# Substitutions in a minibinder against an SMP-30/gluconolaconase/LRE domain protein

The target was an SMP-30/gluconolaconase/LRE domain-containing protein from Burkholderiales, possibly a single domain of it. Its site comprised strands near the C-terminus, with adjoining loops and part of a helix. The structures here were computed and the outcomes inferred from them, with no experimental measurement.

Target sequence: MADGVTVSNGLGWSPDGRTMYWTDTTSHTIHALDMDAHDGSVSRRRVFASFPLKQAGQPLEGYGGRPDGAAVDVEGCYWVAMFEGQRVLRLSPAGEVLREIRLPVRCPTMPCFGGADLKTLYITTAREKRPAEELAAQPLAGCVLALEVDVPGLPAQFALG

Starting binder, 63 residues: QFRPRLISDDVVEVPFFPIVFDKDGKPTKGPNPRPAYALLKLSNLSPEERAAVIEALKKQEAQ

Co-folded model of the target and the binder:
């Protein structure tokens, strides 16, 4: 486990294989690292994107969630599930939000590209240990969600994630 | 128009319409023209929940 990381998720690579991503879910930070094409080593770890921590007493309605699982598309954009944020984000290679998809489930966990053309975005969701009120209001919790998207996912990198 | 449907022995598609925001934080107009789906695995449900889903699907098909 890397220094300062309590939960490690969101492993992915850019289409050219020169950038590696991973997510420290607890710190709400997604990191990028340079990957050496010659020997596969990583270096120059930096913050790719960071999100507000949940403040003490903050209700979930105002909370954007914490980054969890992720996948990369062929344009190099990083798709990330925001756990307890009821959303999946598409981030540019510069780490800026290009798209936010609001979901009927509070706790998405991982996006994954599939379908014959890799243009179906599957999103796993969690219901374990969720409050009864949330589960009653969101009966689809625990389902895998499937959305059509315009940009296909990476074939081999996506399959290894 | 869009209705839950059984797509295998164990999976029901349940339609929903996500709300999508662009890079400026503005919602896109209207529902997604292609529906989104939740994939409900019957084997993951409690026996009571499964029976309720199966009964609802049977009622829908009979209509």
């Amino acid at each position: 486990m890397a220094d300062g990381v309590t939960v490690s998720n969101g492993l992915g690579w850019s289409p050219d294989g020169r950038t590696m991503y991973w997510t420290d879910t607890t710190s709400h930070t997604i990191h990028a690292l340079d990957m050496d094409a010659h020997d596969g080593s990583v270096s120059r770890r930096r913050v790719f994107a960071s999100f507000p921590l949940k403040q003490a007493g903050q209700p979930l309605e105002g909370y954007g969630g914490r980054p969890d699982g992720a996948a990369v598309d062929v344009e190099g954009c990083y798709w990330v599930a925001m756990f307890e944020g009821q959303r999946v984000l598409r981030l540019s290679p510069a780490g800026e939000v290009l798209r936010e998809i609001r979901l009927p489930v509070r706790c998405p966990t991982m996006p994954c590209f599939g379908g014959a053309d890799l243009k179906t975005l599957y999103i796993t969701t969690a219901r374990e240990k969720r409050p009864a009120e949330e589960l009653a209001a969101q009966p689809l919790a625990g389902c895998v969600l499937a959305l059509e998207v315009d940009v296909p996912g990476l074939p081999a990198q996506f399959a290894l994630g | 128009q869009f209705r839950p449907r059984l797509i295998s022995d164990d999976v029901v598609e349940v339609p929903f319409f996500p709300i999508v925001f662009d890079k400026d934080g503005k919602p896109t107009k209207g529902p997604n023209p292609r529906p989104a789906y939740a994939l409900l695995k019957l084997s993951n449900l409690s026996p009571e929940e499964r029976a309720a889903v199966i009964e609802a699907l049977k009622k829908q098909e009979a209509q």

The binder's second strand paired with the target backbone at Glu100 and Arg102, and its third at Val144 and Ala146. Each design was compared with its parent, the best sequence up to that point.

## The paired strands

Design 1 combined p.Asp22Lys + p.Ala38Lys. Binder loop residue Asp22 had grazed target Leu98, while third-strand Ala38 had packed against target Leu140 and Cys143. The result was a large predicted loss, with no reliable pose. A long, charged lysine may have fitted poorly into alanine's nonpolar niche.

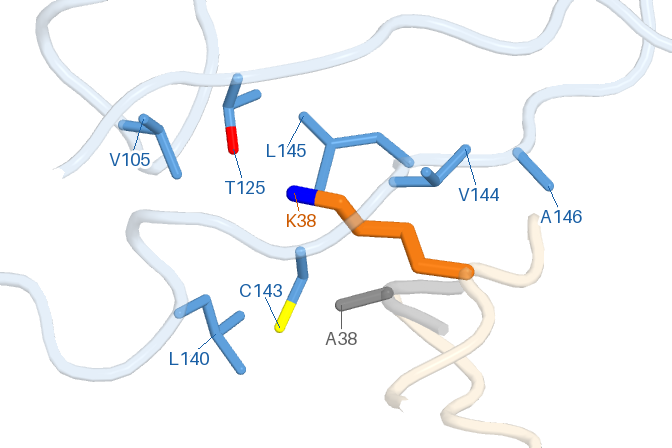
Close-up of p.Ala38Lys near target Leu140 and Cys143, overlaid on the parent's pose, with the old side chain gray, the new one orange and target residues blue. Dashes in these pictures mark polar contacts in a single prediction; only those that persist from model to model count as bonds in the text.

In design 2, p.Pro18Ala + p.Tyr37Arg replaced a second-strand proline resting on target Leu147 and a third-strand tyrosine backbone-bonded to target Ala146. The pair was predicted to improve binding and became the parent. Arg37 kept that bond, packed on Ala146 and formed a salt bridge with target Glu148, while Ala18 only brushed target Ile101 and Arg102. Charge pairing may have contributed, although neither substitution was tested alone.

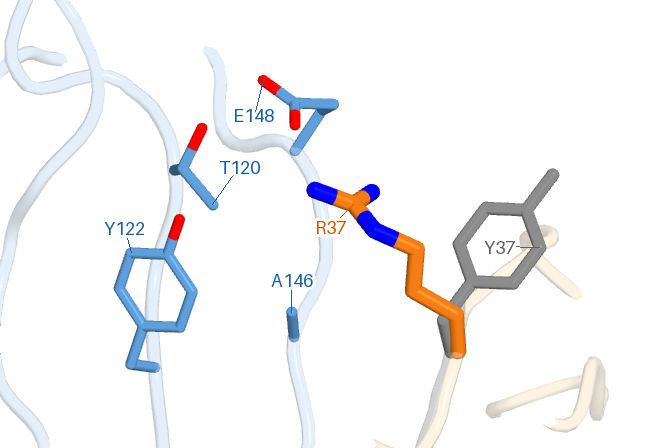
Close-up of p.Tyr37Arg with target Ala146 and Glu148.

Design 3 carried p.Phe16Gln + p.Ala18Met + p.Arg37Glu + p.Glu49Asp. Phe16 had covered target Pro104, Leu140 and Leu145, and Ala18 had made only light contact. Arg37 and helical Glu49 had formed salt bridges with target Glu148 and Arg127, respectively. The set was expected to hurt badly and gave no dependable pose. Removing an aromatic ring from a hydrophobic patch and placing an acid beside Glu148 were both plausible causes.

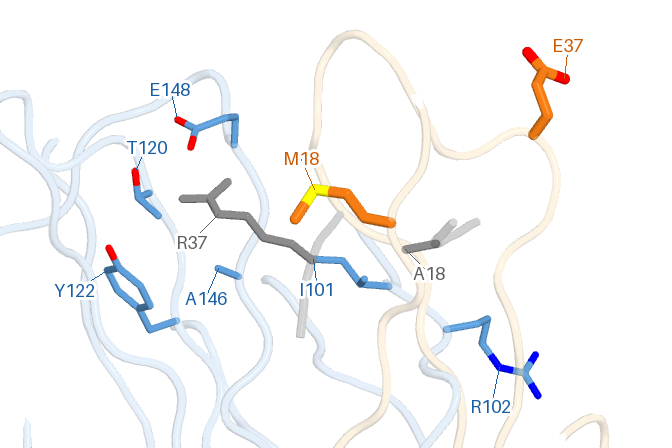
Overlay of p.Arg37Glu + p.Ala18Met on the parent's pose, near target Ile101, Arg102 and Glu148.

Design 4 introduced p.Val20Lys + p.Phe21Asn + p.Arg37Trp + p.Leu39Trp. Val20 had packed on target Arg99 and Ile101, and Phe21 on target Arg102. Arg37 had paired with target Glu148, and Leu39 with the backbone of target Val144. Binding was predicted to be severely impaired. Asn21 hydrogen-bonded to target Glu100 and Trp39 packed on target Tyr122, Val144 and Ala146, but Trp37 lacked the salt bridge. Lys20 reached the Glu148 backbone while bringing positive charge close to Arg99, and that repulsion may have helped outweigh the added contacts.

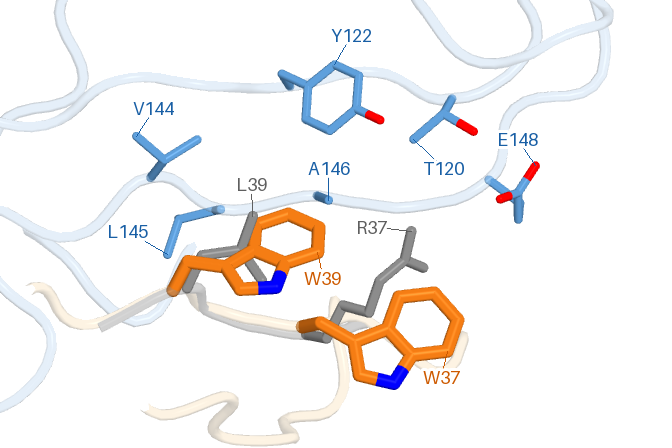
Close-up of p.Arg37Trp + p.Leu39Trp with target Tyr122, Val144, Ala146 and Glu148.

Design 5, p.Ala18Glu + p.Ala36Tyr, changed two alanines that lightly touched the target, the first at Ile101 and Arg102 and the second at Ala146 and Leu147. A large predicted loss followed, and the binder could not be placed with confidence. Sparse contact did not necessarily mean room for larger side chains.

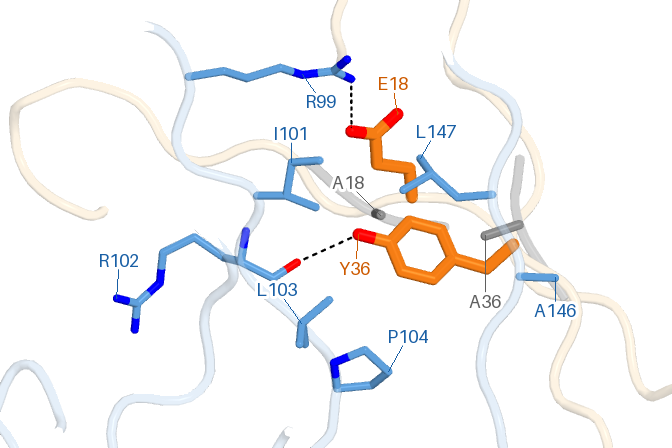
Close-up of p.Ala36Tyr + p.Ala18Glu near target Ile101, Arg102 and Leu147.

Design 6 used p.Ala18Gly + p.Leu39Ala, at the residue skimming target Ile101 and Arg102 and the one backbone-bonded to target Val144. These were expected to hurt considerably, and no trustworthy pose emerged. Glycine's flexibility or the loss of leucine's bulk may have destabilized the binder's strands.

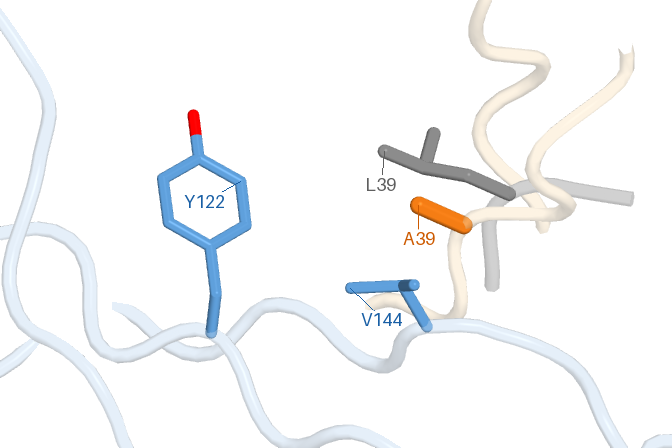
Close-up of p.Leu39Ala with target Tyr122 and Val144.

In design 7, p.Phe21Arg + p.Arg37Val replaced the ring on target Arg102 and the salt-bridge partner of target Glu148. Predicted binding was essentially unchanged, so the parent stayed. Both backbone bonds survived, and Arg21 formed a salt bridge with target Glu100 while lying near the like-charged Arg102. Either the Glu148 bridge was dispensable or the new one offset its loss.

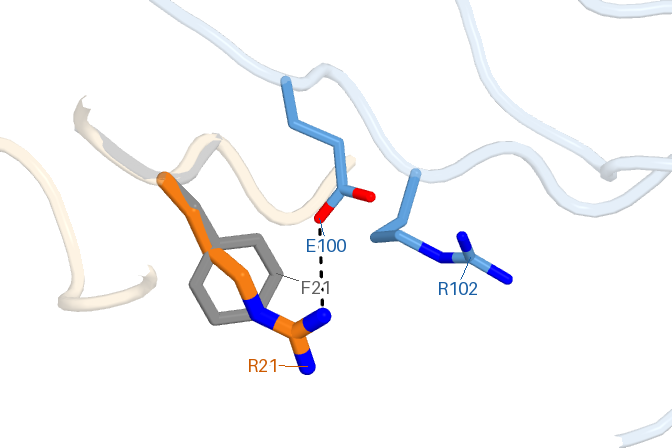
Close-up of p.Phe21Arg with target Glu100 and Arg102.

Design 8 paired p.Pro4Tyr + p.Ile19Pro. First-strand Pro4 had no persistent target contact, and Ile19 was backbone-bonded to target Arg102. This gave a predicted gain and a new parent. Pro19 retained the bond, presumably through its carbonyl, and packed on Arg102. Tyr4 stayed off the target, but binder Phe2 now reached target Pro139 and Leu140, suggesting a repositioned N-terminus.

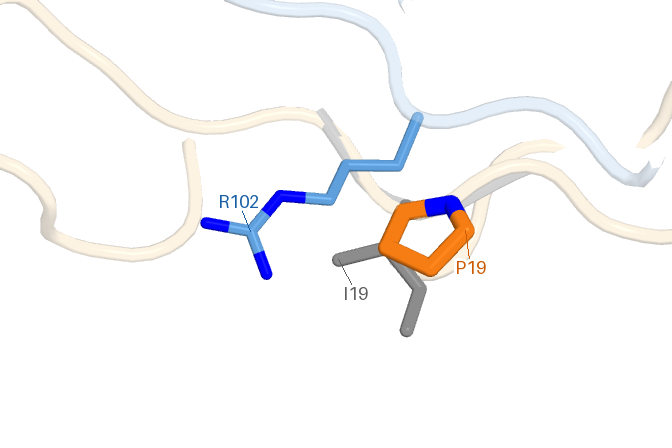
Close-up of p.Ile19Pro with target Arg102.

## Around target Ile101 and Glu148

Design 9 carried p.Asn32Glu + p.Arg34Phe. Loop residue Asn32 had no lasting target contact, and third-strand Arg34 had sat near the like-charged target Arg99. The pair was predicted to impair binding. Phe34 nevertheless packed on target Ile101, Leu147, Glu148 and Val149, while Glu32 stayed clear of the target. These contacts did not explain the loss.

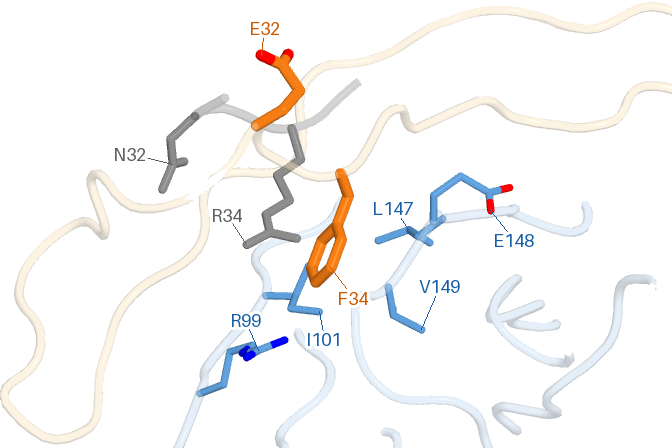
Close-up of p.Arg34Phe + p.Asn32Glu near target Ile101, Leu147, Glu148 and Val149.

Design 10, p.Pro15Thr + p.Arg34Phe, replaced the same arginine near target Arg99, along with a second-strand proline lacking steady target contact. It was expected to help and was carried forward. Phe34 lay against target Ile101, Glu148, Val149 and Asp150, and binder Ala18 now packed on target Leu147; Thr15 made no steady contact. Exchanging repulsion for packing seemed reasonable, but the contrast with design 9 suggested that the accompanying substitution mattered.

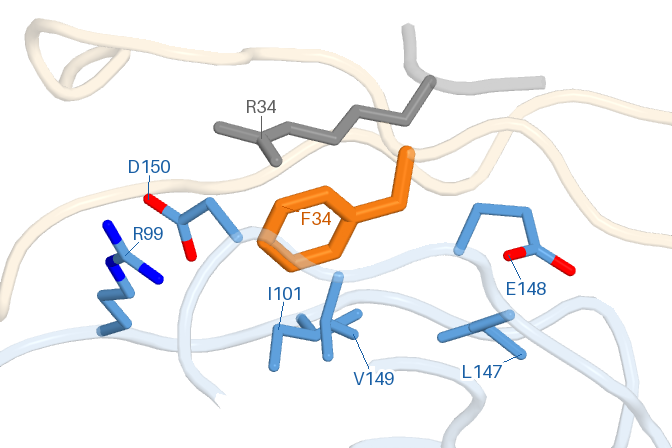
Close-up of p.Arg34Phe with target Ile101, Glu148, Val149 and Asp150.

## The strands and the flanking loops

Design 11 combined p.Phe2Met + p.Pro19Trp + p.Pro35Phe + p.Ala36Trp. Phe2 had touched target Pro104, Pro139 and Leu140. Pro19 and Pro35 had backbone-bonded to target Arg102 and Glu148, respectively, and Ala36 had rested on target Leu147. The predicted loss was large, leaving no credible pose. As in design 5, an aromatic residue at position 36 may have crowded the interface.

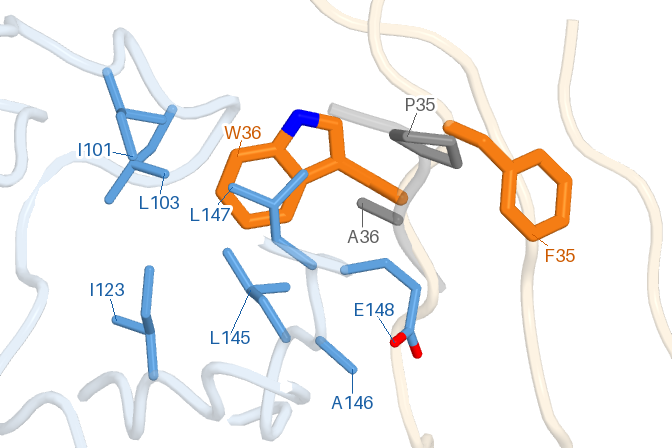
Close-up of p.Ala36Trp + p.Pro35Phe near target Ala146, Leu147 and Glu148.

In design 12, p.Ala18Glu + p.Glu49Lys altered the contact with target Leu147 and the salt bridge to target Arg127. The pair was predicted to impair binding sharply, and its placement was unresolved. Glu18 would have put charge against a hydrophobic surface, and Lys49 might have repelled Arg127.

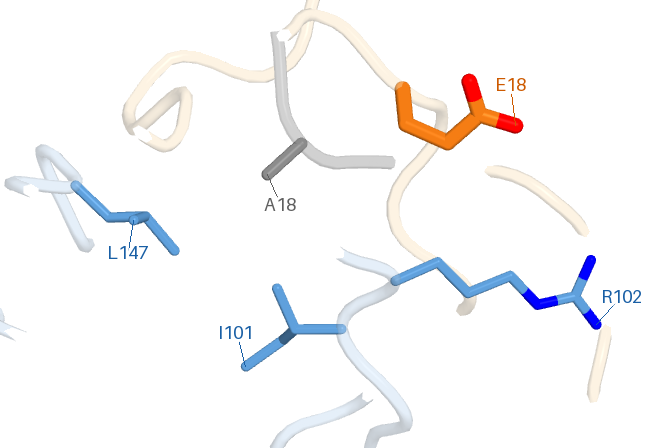
Overlay of p.Ala18Glu on the parent's pose, with target Ile101, Arg102 and Leu147.

Design 13 introduced p.Pro19Ala + p.Phe21Arg + p.Arg37Lys + p.Leu39Gln. The first three positions had backbone-bonded to target Arg102, Glu100 and Ala146, respectively, while Leu39 had only skimmed target Cys143 and Val144. The set was expected to make little difference and was not kept. Those bonds persisted, Arg21 packed on Glu100 and Arg102, and Gln39 remained peripheral. Reliance on backbone pairing probably explained the tolerance.

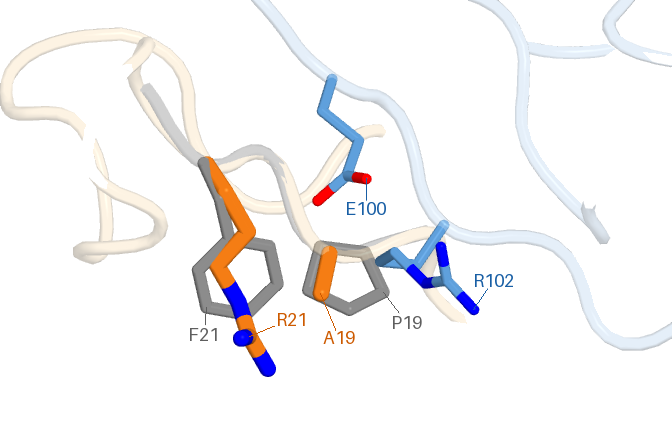
Close-up of p.Phe21Arg + p.Pro19Ala with target Glu100 and Arg102.

Design 14 carried p.Phe2Tyr + p.Pro19Trp + p.Phe21His + p.Glu49Asn. Phe2 had packed on target Pro104, Pro139 and Leu140, Pro19 and Phe21 had contacted target Arg102, and Glu49 had paired with target Arg127. A predicted gain made this the parent. Tyr2 retained only Leu140, and Trp19 kept its backbone bond. His21 both packed on and hydrogen-bonded to Arg102. Asn49 exchanged the salt bridge for hydrogen bonding to the backbone of target Leu135 and Ala136, and binder Leu45 met Pro139. The new polar contacts may have helped, though none was isolated.

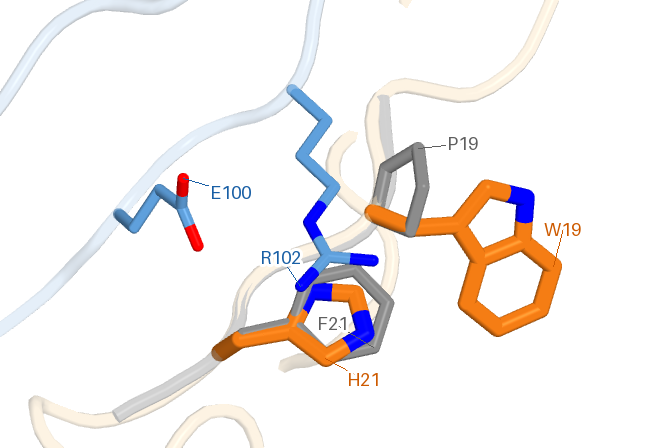
Close-up of p.Phe21His + p.Pro19Trp with target Glu100 and Arg102.

Design 15, p.Tyr2Phe + p.His21Phe, reverted the residues touching target Leu140 and Arg102. Predicted binding stayed about level, and the parent was retained. Phe2 regained target Pro104, while Phe21 kept its packing but lost the hydrogen bond to Arg102. Unless these effects cancelled, the previous gain more likely came from positions 19 or 49.

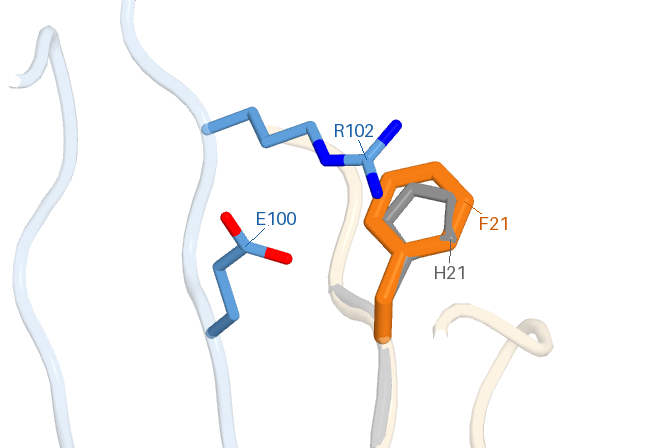
Close-up of p.His21Phe with target Glu100 and Arg102.

Design 16 used p.Arg37Phe + p.Ala38Lys, at residues contacting target Ala146 and Glu148, and target Leu140, respectively. It was expected to hurt greatly and yielded no reliable pose. Because position 37 had accepted other side chains, suspicion fell mainly on Lys38, shared with design 1.

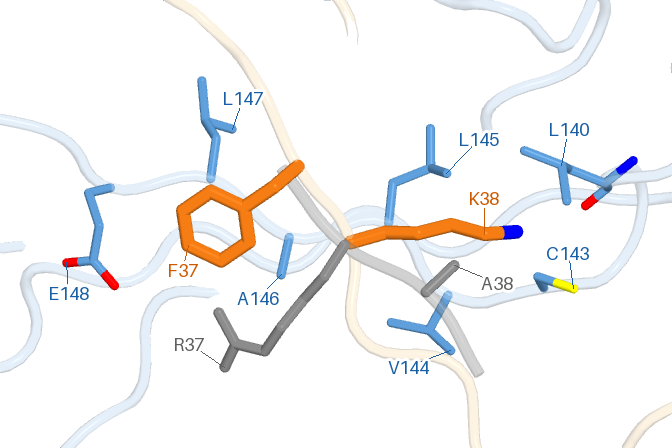
Overlay of p.Arg37Phe + p.Ala38Lys on the parent's pose, near target Leu140, Ala146 and Glu148.

In design 17, p.His21Asp + p.Asp22Glu replaced the ring against target Arg102 and the loop residue grazing target Leu98. The outcome was a predicted loss. Asp21 and Glu22 formed salt bridges with target Arg102 and Arg99, respectively, but Asp21 lost the packing and approached the like-charged target Glu100. Those costs may have outweighed the new bridges.

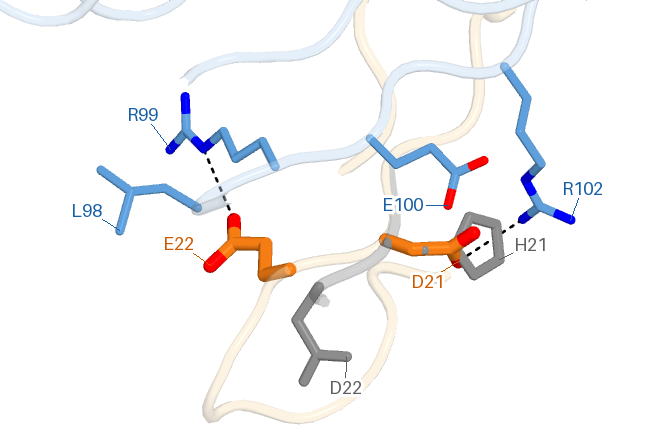
Close-up of p.His21Asp + p.Asp22Glu with target Arg99, Glu100 and Arg102.

## The interface as a whole

Design 14 was the best overall, with a confidently modelled interface and a large predicted gain over the start. It had accumulated p.Phe2Tyr + p.Pro4Tyr + p.Pro15Thr + p.Pro18Ala + p.Ile19Trp + p.Phe21His + p.Arg34Phe + p.Tyr37Arg + p.Glu49Asn.

Final sequence: QYRYRLISDDVVEVTFFAWVHDKDGKPTKGPNPFPARALLKLSNLSPENRAAVIEALKKQEAQ

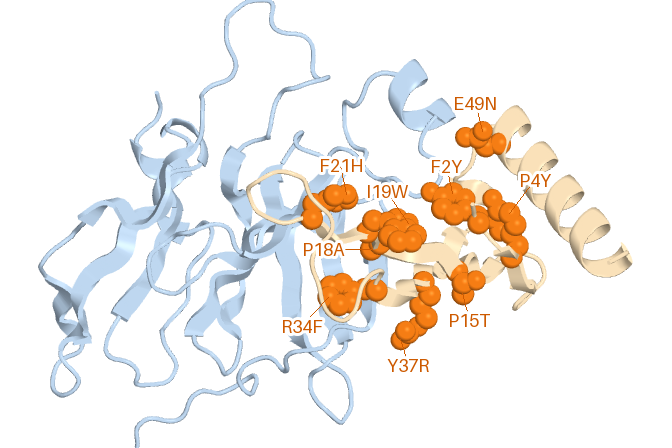
The final complex, with the target pale blue, the binder pale orange and side chains differing from the start as orange spheres.

The predictions favored backbone pairing from binder positions 19, 21, 35 and 37 to target Arg102, Glu100, Glu148 and Ala146, supported by hydrophobic packing. Binder Val14, Phe16, Leu40 and an aromatic residue at position 2 gathered around target Leu140, while Val20 and Phe34 covered target Ile101. Alanine suited binder positions 18, 36 and 38, facing target Leu147 and Leu140.

Binder position 19 accepted varied side chains, and position 21 accommodated histidine, phenylalanine or arginine packed against target Arg102. Arginine at 37 complemented target Glu148 without appearing essential, and asparagine at 49 reached the target's helix backbone.

The predictions disfavored designs with bulk or charge at binder positions 18, 36 or 38, glycine at 18, glutamine at 16, lysine at 20, or acids at 21 and 37. Because substitutions were always combined, these preferences remained inferences.